The binder covers a largely helical surface of a HEAT repeat domain-containing protein from Planctomycetia, where nonpolar side chains lie among polar and charged ones.

Target sequence: MNADSQKFISELPNLLRLLAVPTTTHTAPELWNRIDAFGWEECYPVLLGALESNDSDVKQLVLSVICYAADTHGNEFVQPFESVVLALLEDEDRLVRMSAVLAVESLRAFEPEFVAALRFIVGYDEPILASQALITLLELDIDRSVILELAPLFRK

Starting binder, an 85-residue minibinder with three helices: MSDDDDEEEEIFELLKEILGFFIDAAPEYIDDDDDDDDDDDEWSRFLSRGFPSFEVIYHFVNEGNLTDEDEFRDAFREYKRGFRR

Folding the sequences together gives this model.
Amino acid sequence: MNADSQKFISELPNLLRLLAVPTTTHTAPELWNRIDAFGWEECYPVLLGALESNDSDVKQLVLSVICYAADTHGNEFVQPFESVVLALLEDEDRLVRMSAVLAVESLRAFEPEFVAALRFIVGYDEPILASQALITLLELDIDRSVILELAPLFRK
Amino acid sequence: MSDDDDEEEEIFELLKEILGFFIDAAPEYIDDDDDDDDDDDEWSRFLSRGFPSFEVIYHFVNEGNLTDEDEFRDAFREYKRGFRR
Repeated sequence: MNADSQKFISELPNLLRLLAVPTTTHTAPELWNRIDAFGWEECYPVLLGALESNDSDVKQLVLSVICYAADTHGNEFVQPFESVVLALLEDEDRLVRMSAVLAVESLRAFEPEFVAALRFIVGYDEPILASQALITLLELDIDRSVILELAPLFRK
Repeated sequence: MSDDDDEEEEIFELLKEILGFFIDAAPEYIDDDDDDDDDDDEWSRFLSRGFPSFEVIYHFVNEGNLTDEDEFRDAFREYKRGFRR
């Protein structure tokens, strides 16, 4: 790794904080393009650390970067984030939870623990999160009988 | 009609209800009722990040006015596919 590469890695945590707090226009795809051009392997530890922090805006930004990475390179490319995304479905911040629901779709995470977390959100979370969780279950091609079982909870 | 046809109709109706919710709720989540130009409310920041799946649904809801079940379902799948490309 050359000196320019080490500089990018050392600055990435501060860049995440700056881009997560909107003082100017910023977008997840622009951050994704920079990380992709640099190389994902060396960025993974920084991104994982950011998702384990207490900064809700940074968590949301990194989750959006993960979604763009999956769209560009396929869901297996972002598979190392699955366990953290599962945990973030229970985050105290509602928009971190919303961001995590969107990341589940991008990860194509079909495991029973993800389905169970989404079902809980449909039944007990705020209406917009419940709506998004139900859409995500539809996009994952979850058994139609499960989807129809959840419809009464949404219609309440 | 077959059991598959009944399930498809129920799923389509549920999808219409979900998207109708986004139409009815969007002013509440999108309308800027803050009193200044800092625009720091949590939903504005969330939207500015540009989550691809949410952007596709949000734009489809604001631009969609299809009433035919088959056309709606097909248009939704094409809209989602086109966004990712």

Every structure and outcome here is computed, so effects on binding are informed guesses rather than measurements. Mutations are always in the binder, and each variant is built on and compared with the incumbent, the best design so far.

## Positions 18, 21, 35 and 80

Would I18A/F21Q/D35M/K80R strengthen the binder's grip? In helix 1, I18 rests against the target's S131, L134, I135 and F154, and F21 against P127, I128 and S131. D35, in a loop, has no steady partner, while K80 in helix 3 meets target E139.

Yes, predicted binding strengthens, and this variant becomes the incumbent. Q21 hydrogen-bonds to the target's S131 and P127 backbone, the A18 backbone also bonds to S131, and R80 forms a salt bridge with E139. M35 stays unengaged. Less bulk and better polar pairing around S131 may help, though no mutation can be credited alone.

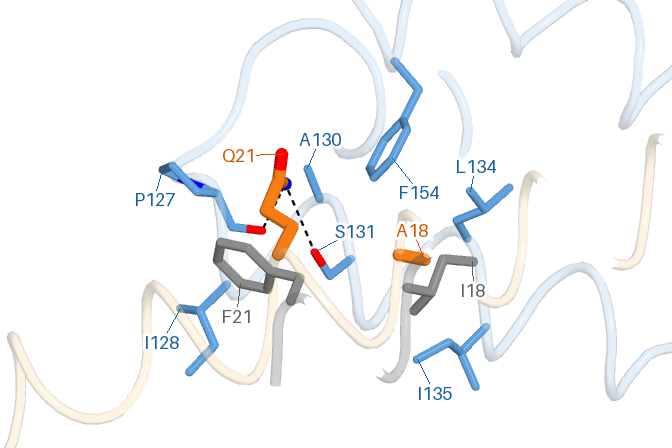
I18A and F21Q near target P127, S131 and L134, with old side chains gray, new ones orange and target residues blue. Here and below, any dashes link polar atoms that lie close in one sampled model; the text follows the consensus of the predictions, so the two can differ.

## Positions 54 and 84

What's the verdict on F54V/R84Y? F54 in helix 2 touches target L102, and R84, in the tail, sits near the like-charged target R108.

Favorable: binding is predicted to be stronger, and both mutations are kept. V54 still reaches L102, while Y84 has no steady contact. Removing a charge repulsion could explain the gain, as could the smaller nonpolar side chain.

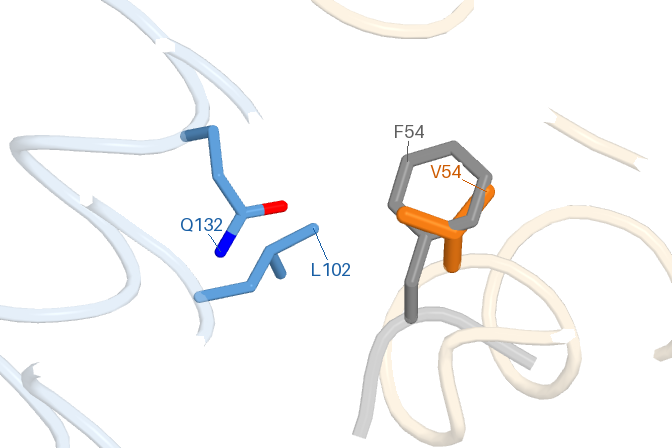
F54V beside target L102 and Q132.

## Positions 22 and 52

Does F22K/P52Y undermine what the incumbent does well? F22 in helix 1 lies against the target's M98, I128 and Q132, and P52 in helix 2 against Y68.

Yes, severely in the prediction, which yields no reliable placement of the binder. Putting a charge against methionine and isoleucine is plausibly costly, but the bulky Y52 may share the blame.

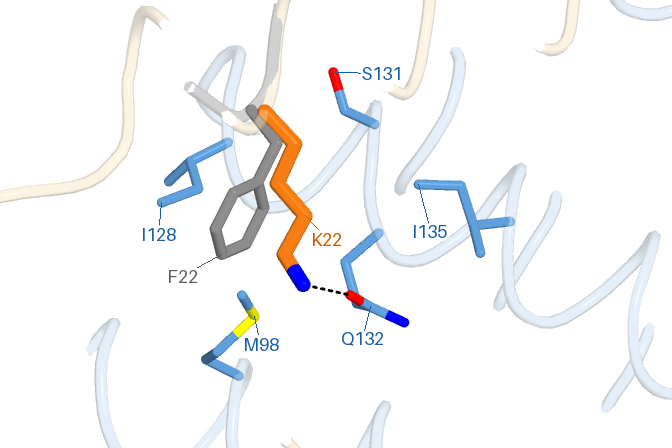
F22K among target M98, I128 and Q132.

## Positions 21 and 22

Would Q21L/F22M tighten the hold? Q21 hydrogen-bonds to the target's P127 backbone and S131, and F22 covers M98, I128 and Q132.

No, the modelled grip weakens. L21 retains contact with target F154 but cannot make those side-chain hydrogen bonds. M22 still reaches M98 and I128, though a flexible chain may fill the space less well than a ring.

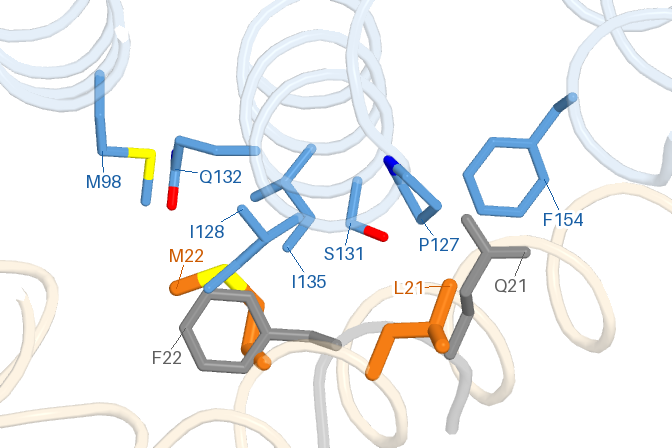
Q21L and F22M near target M98, P127, I128, S131 and F154.

## Positions 8, 49, 52 and 85

How does E8W/R49K/P52V/R85T fare? E8 in helix 1 forms a salt bridge with target R144. R49 in helix 2 pairs with the target's D57 and hydrogen-bonds to Q60 and the A20 backbone. P52 touches target Y68, and the terminal R85 has no steady partner.

Unfavorably: predicted binding is weaker. W8 only grazes R144, K49 only grazes Q60, and neither V52 nor T85 holds a contact. Lysine lacks arginine's broad hydrogen-bonding group, so the lost R49 network is one likely cause.

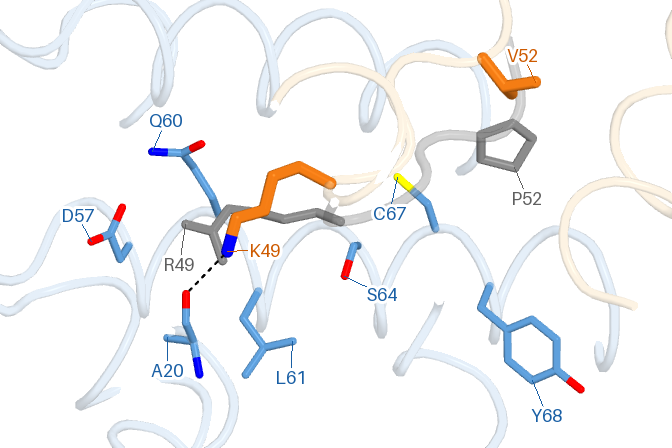
R49K and P52V near target A20, D57, Q60 and Y68.

## Position 11

Does I11M erode the incumbent's hold? I11 in helix 1 nestles against the target's R144 and L148.

Yes, the predicted loss is large, with no dependable binding arrangement. Both side chains are nonpolar, so shape probably matters here: methionine is longer and more flexible than the branched isoleucine.

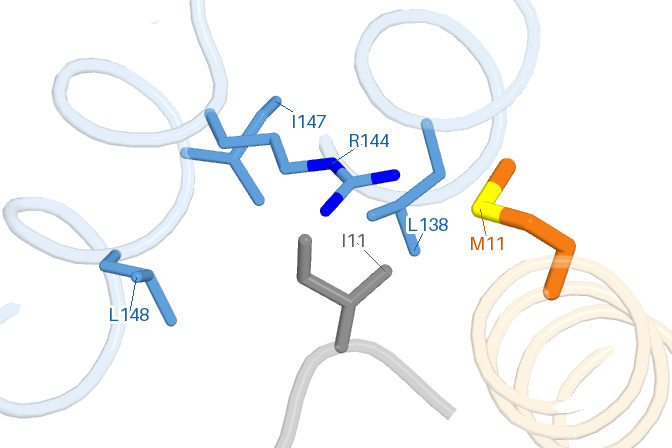
I11M, overlaid on the earlier design's pose, near target L138, R144, I147 and L148.

## Position 42

Would E42R improve the grip? E42 in helix 2 touches target L95 and sits close to the like-charged D93.

No, computed binding weakens. R42 keeps the L95 contact and turns the repulsion into a salt bridge with D93, so the contacts do not explain the loss.

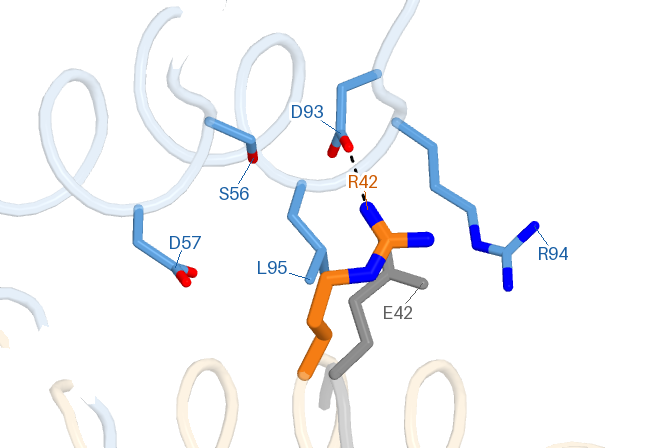
E42R near target D93, R94 and L95.

## Positions 43 and 54

What's the binding verdict on W43V/V54Q? Both lie in helix 2, W43 against the target's L95 and I128, and V54 against L102.

Strongly unfavorable: the prediction gives the binder no convincing position. Valine probably cannot span the surface that tryptophan covers, and glutamine brings a polar group toward a leucine. Either could be responsible.

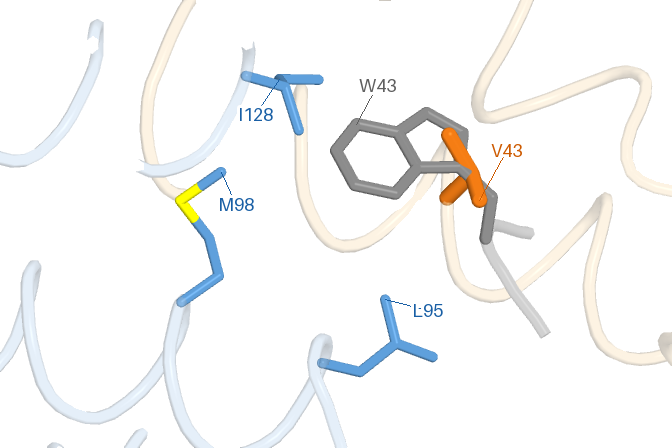
W43V beside target L95, M98 and I128.

## Position 80

Does R80K cost the incumbent anything? In the incumbent's current model, R80 in helix 3 just brushes target E105.

No, predicted binding keeps pace, and the incumbent stays with R80. K80 lies against target E139, and the binder's S48 and E55 gain hydrogen bonds to target H26. Either positive side chain seems acceptable near these glutamates.

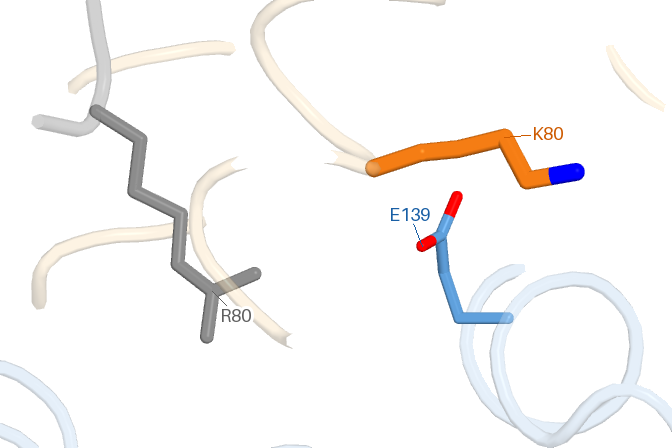
R80K beside target E139, with the old binder overlaid on the new pose.

## Positions 45 and 49

Would R45G/R49V strengthen binding? Both helix 2 arginines form salt bridges with target D57. R45 also touches P22, and R49 bonds to Q60 and the A20 backbone.

No, the predicted grip is weaker. The binder shifts, G45 has no steady partner, and V49 only skims target T25. Losing the charge pairing with D57 probably contributes, and glycine may also loosen the helix.

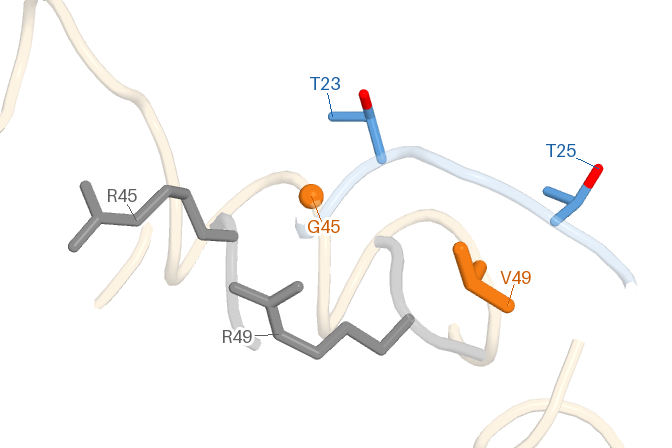
R45G and R49V near target T23 and T25, with the old binder overlaid on the new pose.

## Positions 22 and 54

Where does F22N/V54N leave binding? F22 contacts the target's M98, I128 and Q132, while V54 contacts L102.

Far weaker, by prediction. N22 hydrogen-bonds to the target's S131, Q132 and I128 backbone, and N54 makes glancing contact with M98 and Q132. The new bonds apparently cannot make up for the lost nonpolar packing.

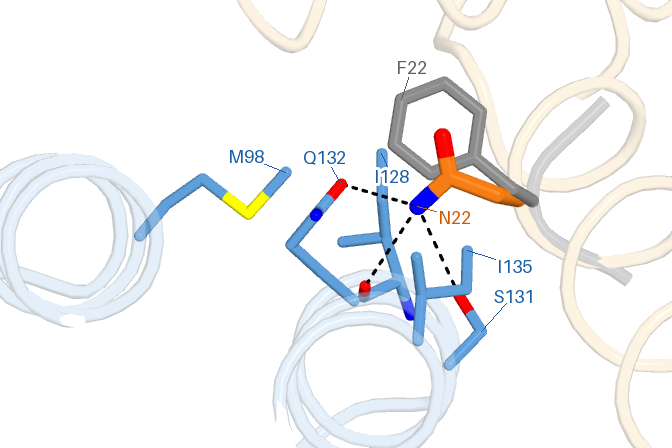
F22N among target M98, I128, S131 and Q132.

## Positions 10 and 46

Does E10F/F46Y undermine the interface? E10 in helix 1 touches target L148 and forms a salt bridge with R155. F46 in helix 2 sits against the target's L95, M98 and L102.

Yes, modelled binding falls sharply. F10 lies along L148, A151 and R155 without the salt bridge. Y46 keeps L95 and M98, but both it and the binder's V54 lose L102. The hydroxyl may fit this nonpolar patch poorly, though its effect cannot be separated from that of E10F.

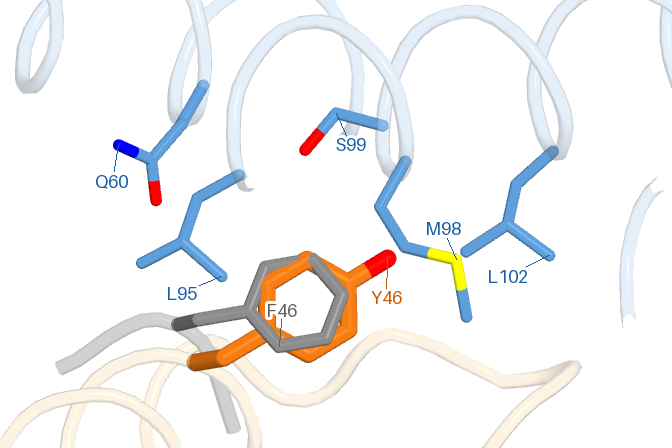
F46Y beside target L95, M98 and L102.

## Positions 25 and 54

Would A25E/V54R give a firmer grip? A25 in helix 1 touches target I128, and V54 touches L102.

No, binding is expected to weaken. E25 reaches the target's P127 and I128, neither of which offers a countercharge, and R54 has no lasting contact. Charge may be a poor match at either site.

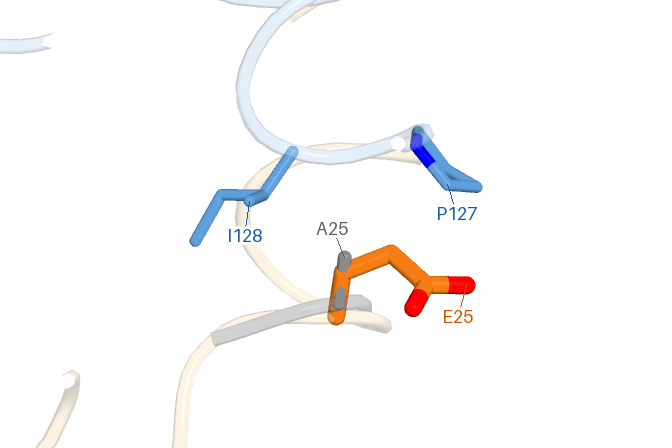
A25E beside target P127 and I128.

## Positions 18 and 49

What's the verdict on A18V/R49D? A18 sits against the target's S131, L134 and I135, and R49 engages D57, Q60 and the A20 backbone.

Very unfavorable in the prediction, which finds no trustworthy pose. Aspartate would face the like-charged D57, and valine may crowd the close approach to S131.

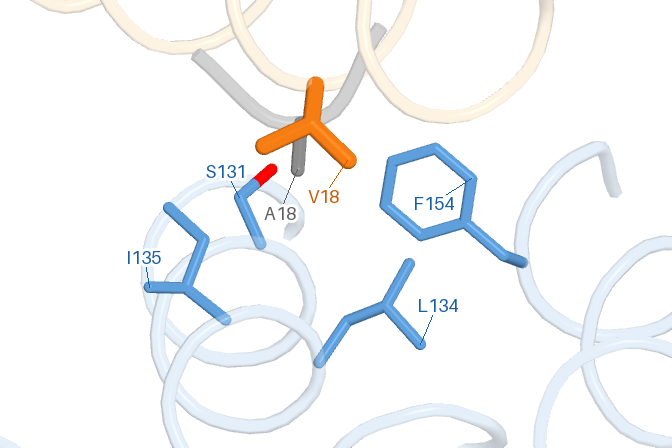
A18V among target S131, L134, I135 and F154.

## Positions 8 and 25

Does E8K/A25T undermine the incumbent's contacts? In helix 1, E8 has its salt bridge with target R144, and A25 touches I128.

No, the variant builds on the incumbent's predicted binding and replaces it. K8 lies against R144 despite their like charges, and T25 lightly touches the target's P127 and I128, which hardly explains a gain. Changes elsewhere may matter more: the binder's I57 meets target I135, and its R73 bonds to target D141 and the L138 backbone.

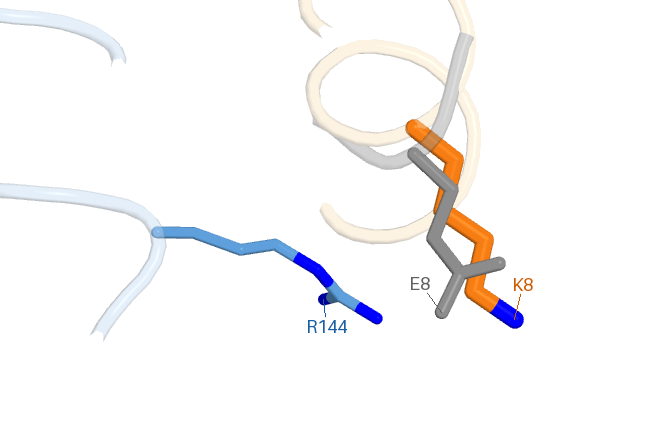
E8K beside target R144.

## Position 60

Would F60L strengthen the grip? F60 in helix 2 has no steady contact with the target.

Yes, predicted binding improves, making this the incumbent. L60 has no steady contact either, but the pose shifts. The binder's A18, F22 and T25 gain packing with target S131, M98 and I128 respectively, while R45 loses its salt bridge to target D57. The effect is presumably indirect, perhaps through how the binder's helices sit together.

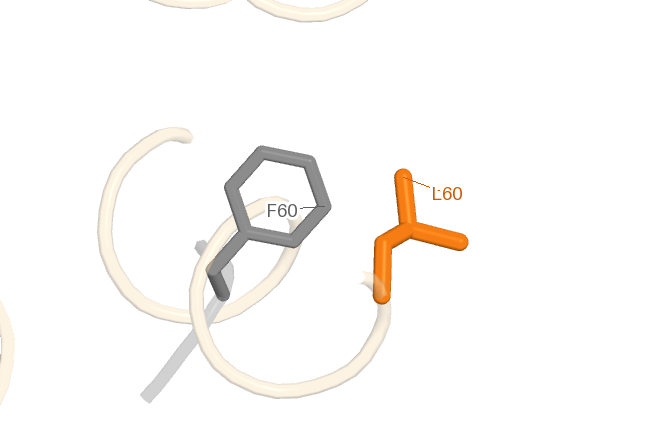
F60L, with the old binder overlaid on the new pose and no target residue close enough to draw.

## Position 10

How does E10A affect binding? E10 in helix 1 now rests against target L148.

Unfavorably: computed binding is weaker. A10 still touches L148, but the pose shifts, and the binder's A18 and Q21 lose their hydrogen bonds to target S131. The longer glutamate may help keep the helix aligned.

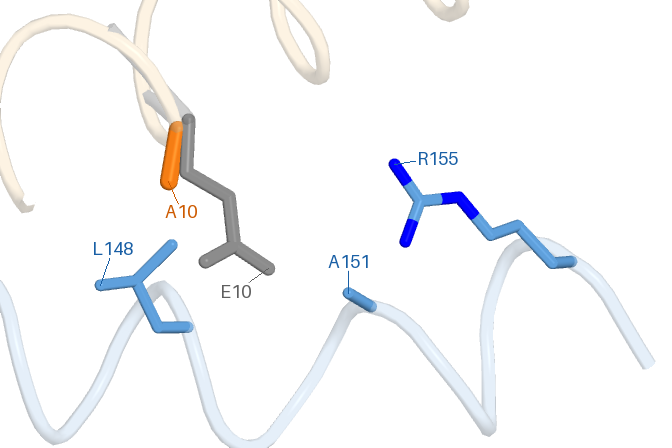
E10A near target L148, A151 and R155.

## Positions 8, 17, 18 and 81

Does K8E/E17P/A18M/R81W undercut the incumbent? K8 lies against target R144, E17 forms a salt bridge with R155, and A18 fits against S131, L134 and I135. In helix 3, R81 pairs with target D71.

Yes, heavily in the prediction, with no credible bound arrangement. Proline is likely to disrupt helix 1, methionine may crowd position 18, and the charges that pair with R155 and D71 are gone. Their separate costs are unknown.

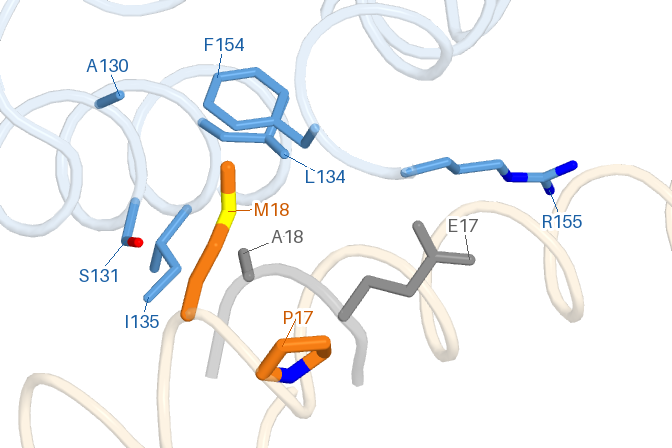
E17P and A18M near target S131, L134, I135 and R155.

## What the target wants

Which design comes out best? It is the F60L variant, which also carries E8K/I18A/F21Q/A25T/D35M/F54V/K80R/R84Y. It is predicted to bind far better than the start, with a confidently modelled interface.

Its sequence: MSDDDDEKEEIFELLKEALGQFIDTAPEYIDDDDMDDDDDDEWSRFLSRGFPSVEVIYHLVNEGNLTDEDEFRDAFREYRRGFYR

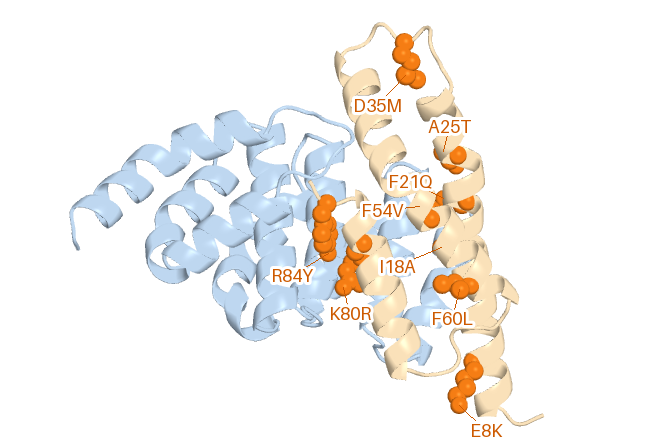
The final complex, with the target pale blue, the binder pale orange and side chains that differ from the start shown as orange spheres.

What do the predictions favor? Along binder helix 1, they favor branched I11 against the target's L138, I147 and L148, small A18 beside S131, and a hydrogen-bonding Q21 for S131 and the P127 backbone. Large aromatics at binder positions 22, 43 and 46 cover the target's nonpolar L95, M98 and I128. Apart from I11, these preferences rest on mutations made in combination.

Around that core, the binder's E17 pairs with target R155, and its helix 3 arginines pair with D71, E105 and E139. The target's A20, D57 and Q60 site appears to suit arginine, supplied by binder R49 earlier and R85 in the final model, where neighboring Y84 meets target S64, C67 and Y68. The predictions also favor keeping the binder's E10 and E42, and leucine over phenylalanine at position 60.

They argue against methionine at binder position 11 and, less certainly, against bulk at 18, polar or charged side chains at 22 and 54, and proline within helix 1. An added salt bridge or hydrogen bond is not enough by itself to improve predicted binding.